The target is the small ribosomal subunit protein bS6 from Candidatus Coatesbacteria, and the binder is an antibody Fv, with each chain numbered sequentially from its first residue.

Target: MRDYETTVVLSPELEADRLEAKLDGLRQLFGEGVEIKDQGVQKLAYPINHHTQARYLMVFHKNEPERIADIEAKLRLDESVIRFLTCRGE

Starting design: VH: EVKLEESGGGLVQPGGSMKLSCAASGFTFSEYSMNWVRQSPEKGLEWVAEILDPSNNSAIYYAESVKERFTILRDDSKSSVYLQMNSLRAEDTGIYYCSRLDAVDEGLYFYYMGVWGAGTTVTVSS VL: DIQMTQSPTSLSASVGETVTITCRTSENIFGYLTWYQQKQGKSPQVLVYNVYSLEDGVPSRFSGSGSGTQYSLKINSLQPEDFGTYYCQHDKSFPLTFGGGTKLEIK

Backbone model:
């Protein structure tokens, strides 16, 4: 088990009930004890898939290193996730 | 071979004007956003301006220090980007690079300035 | 504007040593960070993008790390071709800004 920080960048078009469902899905994906901080919708310097703004989530989680590839594979399949980056905690 | 070649630098007096050119070759120019970045001993690398590719409406951004004095332009038919500099000041002295904004598409986009020219020197001195 | 503070400003090291260059940011840049290398008399070249990803042709002795407001570039077993100046740069938001640079010199 190691500490990780994953930035998840979401499409800004999610409505409130869909956003809450998305957050619940992310909590299940990252596992028990995950902490998600919603940084709100912010402008992007460069468009990502033609989006000029996006919602930023900071996801703090503990996982085995072997799980990170599976988590990221599932994020890639999520159409509302337009970018992510996982950093190892120290 | 992907290549960027700047020209148009030289000596100019304060308050003067100068136009820099950057000729691109070896890639489809209209697919890429382009930057001007300058370098001086005092400030190091300093981003100056960017013009996005046409699919993003060729949107333009400037550093605050050059806003309203400099104009970035692109001509996709000539595979070229330009920097018109007016009301030049001593602090505008430096080496001016053009750069191509590259993206890596591995299911997610990551951006960086992947191609740089050799630069052209602008000296603003009385 | 997001300020990018590099340390050290300069560094003397011998071939074979391991060095670490740091870049601190005035606000969270969410991993929108690129490292450039500039050799004397040459233009900058991309080295590491997206915090961790090596540009094609960059040796594996280079590695990036960090998140939030603090990022690092590590060079293991320095080679003669590694001496030069290193810059961090963010593209989180406009204006884009660079760090002040770290000059890596042979001891």

Both the structures and the effects of the changes described here are computed from models of the complex, not measured by experiment.

The first trial makes the light-chain change Phe30→Asp, in the first complementarity-determining region (CDR1). The starting design, which serves as the first baseline, has no reliably placed interface, so the contacts of Phe30 cannot be stated. The change is predicted to destabilize the complex, and the baseline keeps Phe30. Asp30 has no dependable placement either. One plausible reason is that a charged side chain cannot replace the greasy, aromatic surface of phenylalanine.

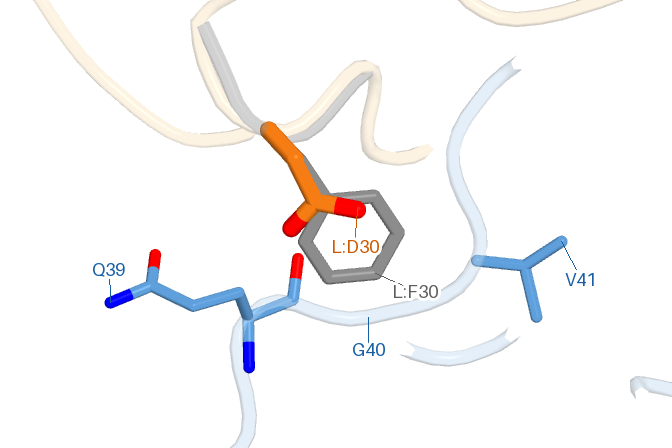
Light-chain Phe30→Asp, with the old side chain in gray, the new one in orange and target residues Gln39, Gly40 and Val41 in blue; the old binder is laid onto the new pose. These views use one predicted model apiece and draw its polar contacts as dashes; the text follows the consensus of the predictions, so the two can differ.

The second trial turns to light-chain CDR3 with Lys92→Tyr. Here too the model gives no trustworthy contacts for the original lysine. Computed binding goes down, so the change is dropped. The contacts of Tyr92 are equally uncertain; what is sure is that the change removes a positive charge and adds an aromatic ring, and the loss of charge may be what hurts.

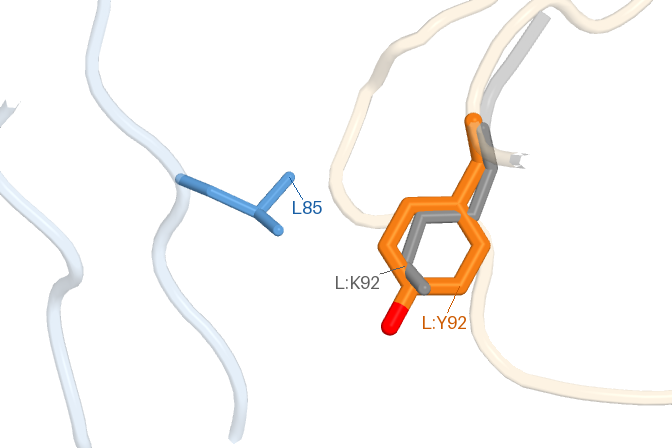
Light-chain Lys92→Tyr near target residue Leu85, with the old binder laid onto the new pose.

In the third trial, light-chain Phe30 is changed again, this time by Phe30→Trp, which keeps an aromatic side chain but enlarges it. The baseline still offers no firm picture of what Phe30 touches. The modelled interface deteriorates, and Phe30 stays. With no confident placement for Trp30, the contacts explain little, though the extra bulk may be hard to accommodate.

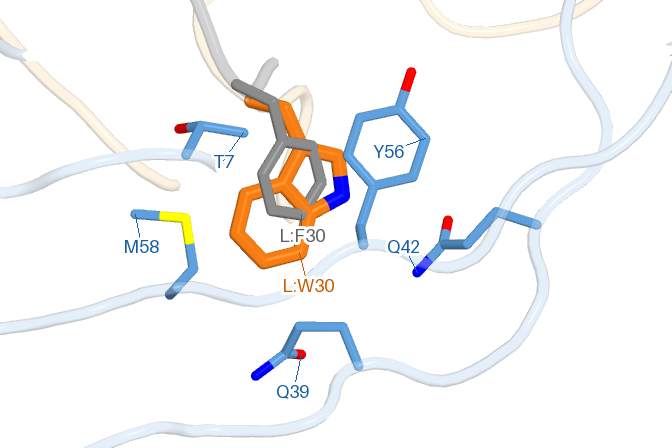
Light-chain Phe30→Trp, with target residues Thr7, Gln39, Gln42, Tyr56 and Met58.

The fourth trial makes the change Leu96→Pro near the end of light-chain CDR3. Leu96 has no reliably modelled contact with the target. The variant is expected to be a weaker binder than the baseline and is not carried forward. Pro96 shows no dependable contact either. Since proline restricts the backbone, the change may disturb the shape of the loop rather than any direct contact.

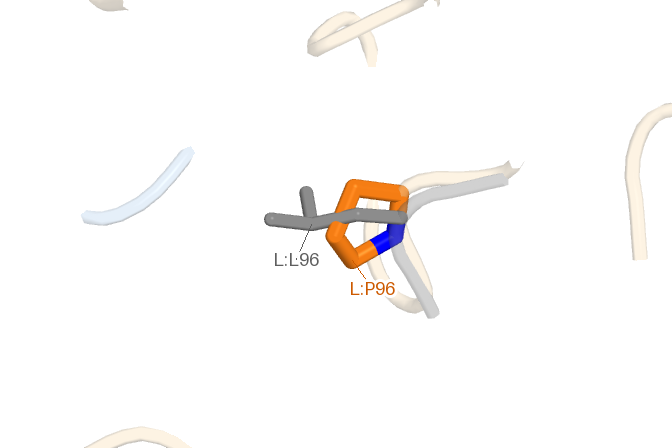
Light-chain Leu96→Pro, with the old binder laid onto the new pose and no target residue close enough to be drawn.

The fifth trial makes the light-chain change Asp91→Ala, also in CDR3. As before, the contacts of the original residue are not resolved with confidence. This time computed binding goes up, and the variant with Ala91 becomes the new baseline. Ala91 now makes slight contact with the target's Ala45 and Tyr46. The gain may come from removing a negative charge beside these largely nonpolar neighbours.

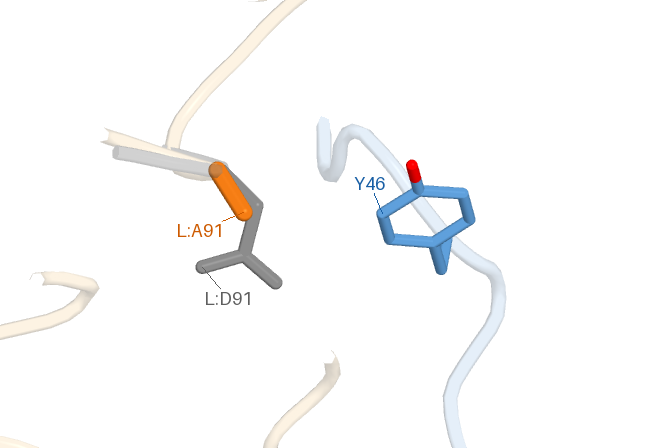
Light-chain Asp91→Ala beside target residue Tyr46.

The sixth trial makes the change Phe94→Trp in the same light-chain loop. In the baseline, Phe94 lies against the target's Ala45 and Tyr46. The variant is less likely to bind, by the model, and Phe94 is retained. The position of Trp94 can no longer be modelled with confidence. Tryptophan is larger than phenylalanine, so a likely reading is that it fits less well here.

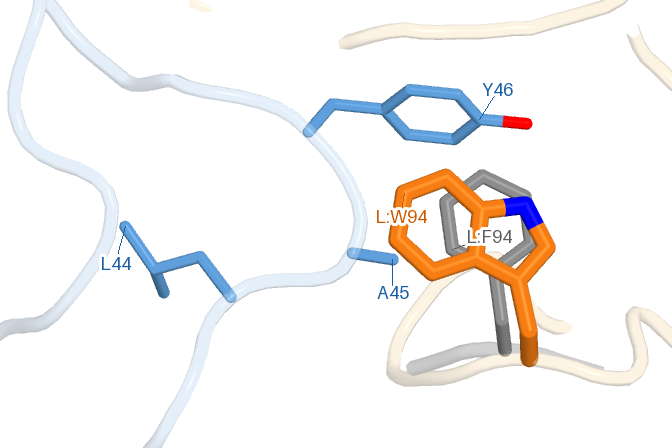
Light-chain Phe94→Trp, with target residues Leu44, Ala45 and Tyr46.

The seventh trial combines two changes: heavy-chain Tyr111→Phe in CDR3 and light-chain Gly31→Arg in CDR1. In the baseline, heavy-chain Tyr111 packs against the target's Tyr46 and its side chain hydrogen-bonds to the backbone of the target's Pro47, while light-chain Gly31 only grazes the target's Arg83 and Leu85. Together the changes are predicted to stabilize the complex strongly, and both enter the baseline. Phe111 keeps the packing on Tyr46 without the hydrogen bond. Arg31 forms a salt bridge with the target's Glu5 and packs against Cys87. The binder also shifts on the target: heavy-chain Asp105 now pairs with Arg83, and heavy-chain Leu108 and Phe110 pack on Leu85, while heavy-chain Tyr109 gives up its contacts with Ile48 and Asn49 and light-chain Phe30 its packing on Thr7. The new opposite-charge pairs probably help, but the trial cannot divide the credit between the two changes.

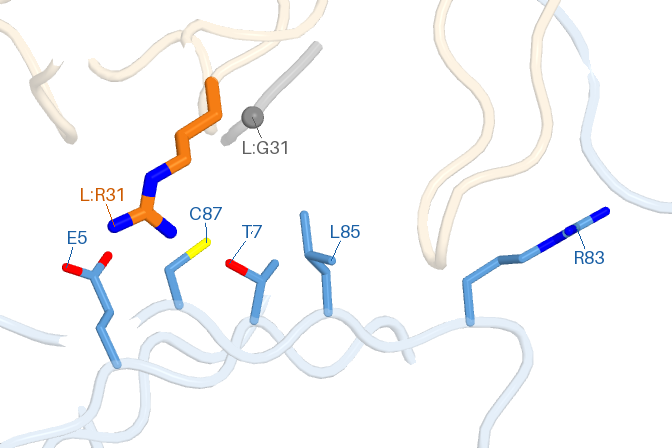
Light-chain Gly31→Arg, with target residues Glu5, Thr7, Arg83, Leu85 and Cys87.

The eighth trial pairs two heavy-chain changes, Asn56→Asp in CDR2 and Tyr109→Phe in CDR3. Asn56 has no lasting contact with the target, whereas Tyr109 packs on the target's Arg83. Computed binding is essentially unchanged, and neither change is adopted. Asp56 remains without a steady contact, and Phe109 still packs on Arg83. The unchanged contacts agree with the flat result, although two small opposing effects could also cancel.

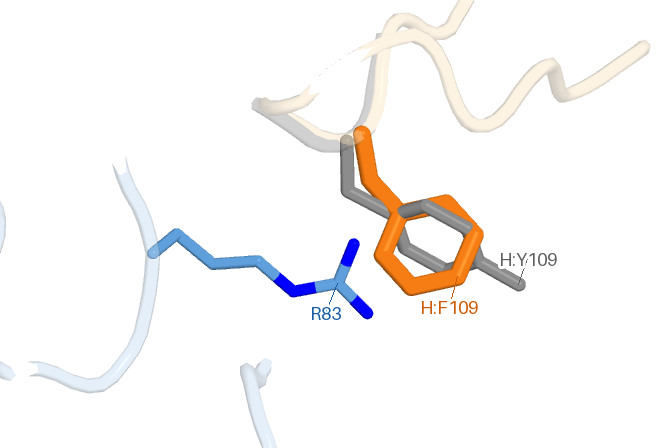
Heavy-chain Tyr109→Phe beside target residue Arg83.

The ninth trial makes two changes in heavy-chain CDR3, Leu108→Gln and Phe111→Met. Leu108 packs against the target's Thr7, Arg83, Phe84 and Leu85, and Phe111 against its Tyr46. The modelled interface deteriorates sharply, so the baseline keeps both original residues. Gln108 holds no steady contact, Met111 still packs on Tyr46, and neighbouring heavy-chain Phe110 no longer packs on Leu85. The loss of nonpolar packing at position 108 is the likelier cause, but this pair of changes alone does not prove it.

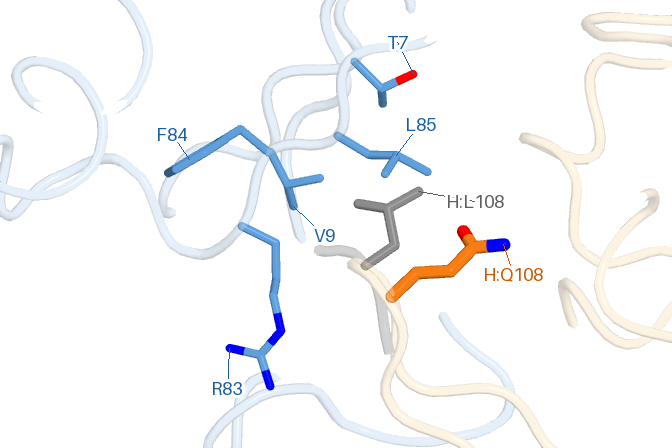
Heavy-chain Leu108→Gln, with target residues Thr7, Val9, Arg83, Phe84 and Leu85.

The tenth trial makes a single change at that heavy-chain position, Leu108→Ser, against the same packing on Thr7, Arg83, Phe84 and Leu85. The variant is expected to be a much weaker binder, and Leu108 stays. Ser108 has only slight contact with Arg83, Phe84 and Leu85, and light-chain Ser67 loses its hydrogen bond to the target's Glu5. Serine is small and polar, so it probably cannot supply the nonpolar surface that leucine offers.

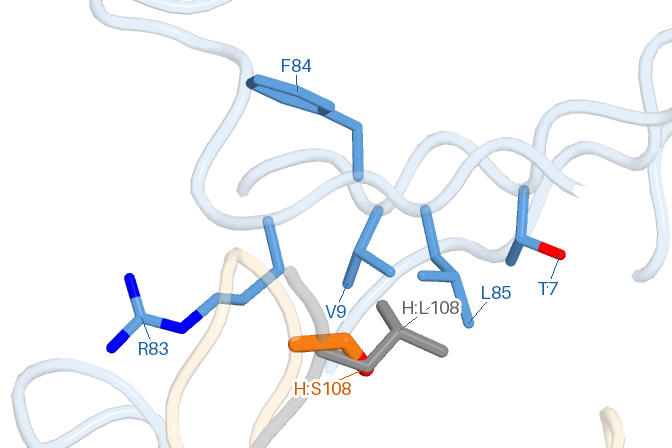
Heavy-chain Leu108→Ser, with target residues Thr7, Val9, Arg83, Phe84 and Leu85.

The eleventh trial makes the change Tyr109→Gln in heavy-chain CDR3, where Tyr109 packs on the target's Arg83. Computed binding goes up, and Gln109 joins the baseline. Yet the contacts thin out: Gln109 touches Arg83 only lightly, and neighbouring Leu108 no longer packs on Phe84. The listed contacts therefore do not explain the improvement.

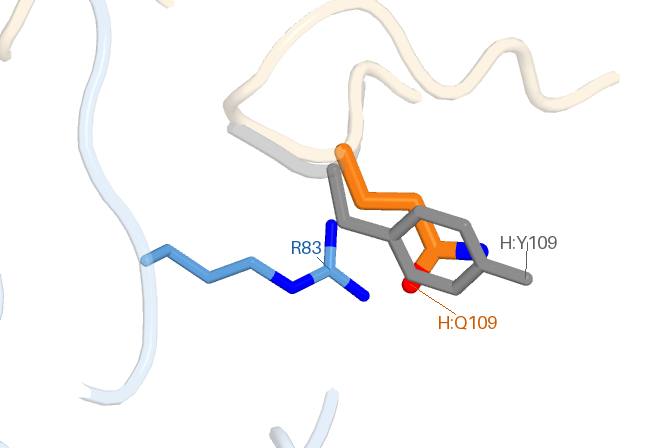
Heavy-chain Tyr109→Gln beside target residue Arg83.

The twelfth trial makes the light-chain change Arg31→Trp in CDR1. Arg31 forms its salt bridge with the target's Glu5 and packs on Cys87. The change is predicted to destabilize the complex, so Arg31 remains. Trp31 packs more broadly, on Glu5, Thr7, Leu85 and Cys87, but it cannot form the salt bridge, and neighbouring Phe30 stops packing on Met58. Losing the charge pairing with Glu5 probably costs more than the added packing returns.

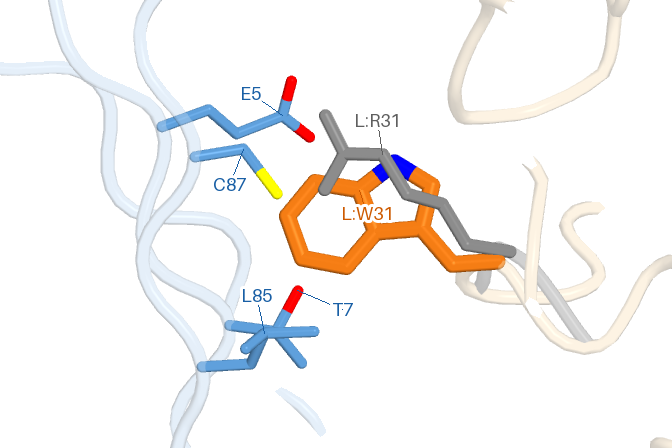
Light-chain Arg31→Trp, with target residues Glu5, Thr7, Leu85 and Cys87.

The thirteenth trial joins heavy-chain Asp105→Glu, in CDR3, with light-chain Lys92→Tyr, the latter now tested in a well-defined pose. Asp105 forms a salt bridge with the target's Arg83. Lys92 hydrogen-bonds to and packs on Gln42, and its backbone pairs with that of Ala45. Computed binding falls steeply, and neither change is kept. Glu105 preserves the salt bridge, and Tyr92 preserves the lysine's contacts while adding packing on Tyr56. Elsewhere, however, heavy-chain Gly107 loses its backbone hydrogen bond to Arg83, light-chain Asn28 its hydrogen bond to Gln39, and light-chain Phe30 its packing on Gln42, while heavy-chain Leu108 gains packing on Phe84. These scattered losses may account for the fall, but the two changes cannot be separated.

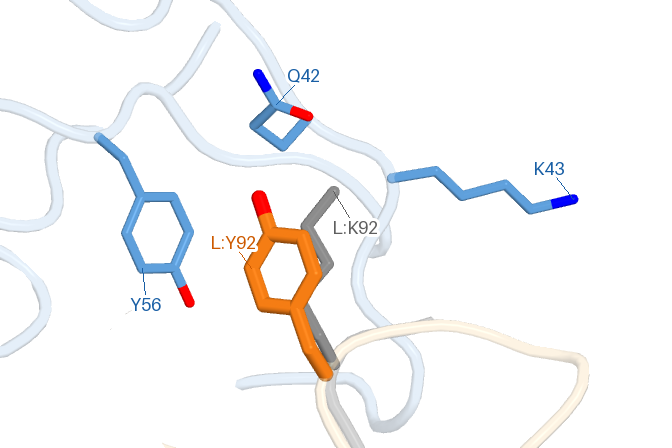
Light-chain Lys92→Tyr, with target residues Gln42, Lys43 and Tyr56.

The fourteenth trial makes the change Tyr52→Gln in light-chain CDR2, where Tyr52 packs on the target's Cys87. By the model, the variant is about as likely to bind as the baseline, which is left as it was. Gln52 has no steady contact, and the salt bridge between light-chain Arg31 and Glu5 also disappears. Why these losses carry no clear penalty is not evident from the contacts.

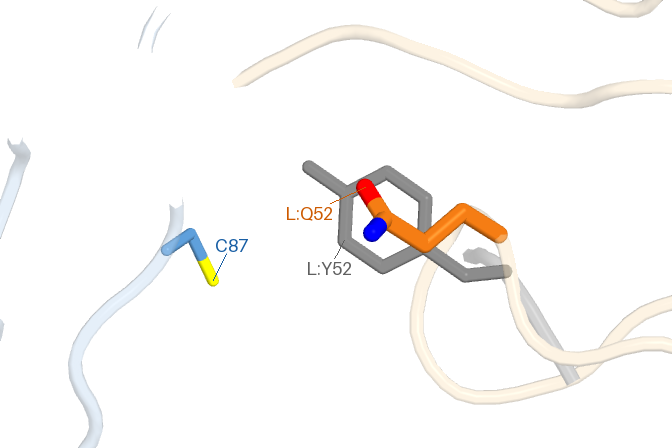
Light-chain Tyr52→Gln beside target residue Cys87.

The fifteenth trial comes back to light-chain CDR1 with Phe30→Tyr. Phe30 packs on the target's Gln39, Gln42, Tyr56 and Met58. The modelled interface becomes far worse, and Phe30 is retained. Tyr30 packs on the same four residues, so the contact pattern does not show the cause. The only addition is a polar hydroxyl group, which may be poorly tolerated in this packed setting.

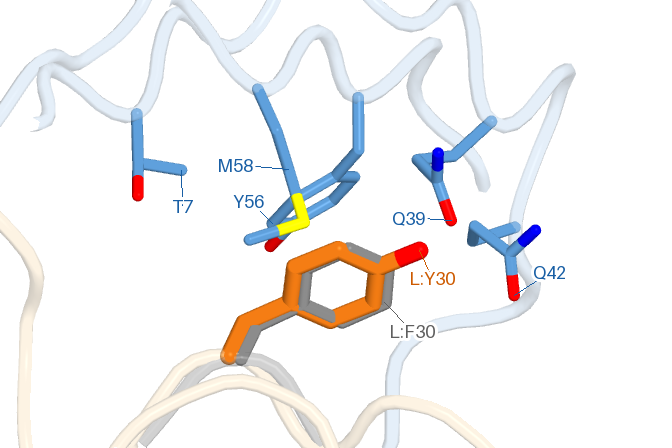
Light-chain Phe30→Tyr, with target residues Thr7, Gln39, Gln42, Tyr56 and Met58.

The best design is therefore the one reached in the eleventh trial. It carries light-chain Asp91→Ala and Gly31→Arg and heavy-chain Tyr111→Phe and Tyr109→Gln, and it is predicted to bind far better than the starting design, through a confidently modelled interface.

Best design: VH: EVKLEESGGGLVQPGGSMKLSCAASGFTFSEYSMNWVRQSPEKGLEWVAEILDPSNNSAIYYAESVKERFTILRDDSKSSVYLQMNSLRAEDTGIYYCSRLDAVDEGLQFFYMGVWGAGTTVTVSS VL: DIQMTQSPTSLSASVGETVTITCRTSENIFRYLTWYQQKQGKSPQVLVYNVYSLEDGVPSRFSGSGSGTQYSLKINSLQPEDFGTYYCQHAKSFPLTFGGGTKLEIK

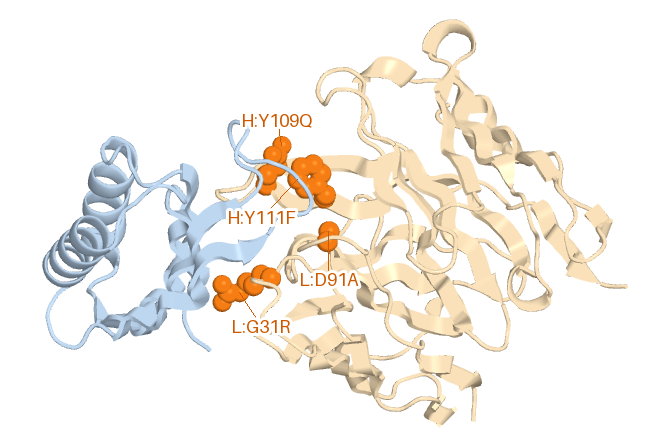
The whole complex, with the target in pale blue, the binder in pale orange and the side chains that differ from the starting design as orange spheres.

Taken together, the predictions favor a binder that sets nonpolar side chains against the target's exposed strands and matches its charges at the edges. Heavy-chain position 108 calls for a nonpolar side chain such as leucine, packing on Thr7 and Leu85; serine alone is heavily penalized there. Light-chain position 30 favors phenylalanine itself, since aspartate, tryptophan and tyrosine all score worse. Around the target's Ala45 and Tyr46, light-chain Phe94 is preferred to tryptophan, and alanine to aspartate at position 91. Heavy-chain Phe111 also packs on Tyr46, but its own contribution is never isolated.

Among the charged positions, light-chain Arg31 faces Glu5 and is preferred to tryptophan, though its advantage over glycine is seen only alongside Phe111. Heavy-chain Asp105 pairs with Arg83; glutamate is tested there only together with a change at light-chain position 92, where lysine is preferred to tyrosine. Some positions are more forgiving: glutamine improves heavy-chain position 109 and is tolerated at light-chain position 52. What the predictions advise against is polar replacement of the packed leucine, any of the tested substitutions for Phe30, and proline at light-chain position 96.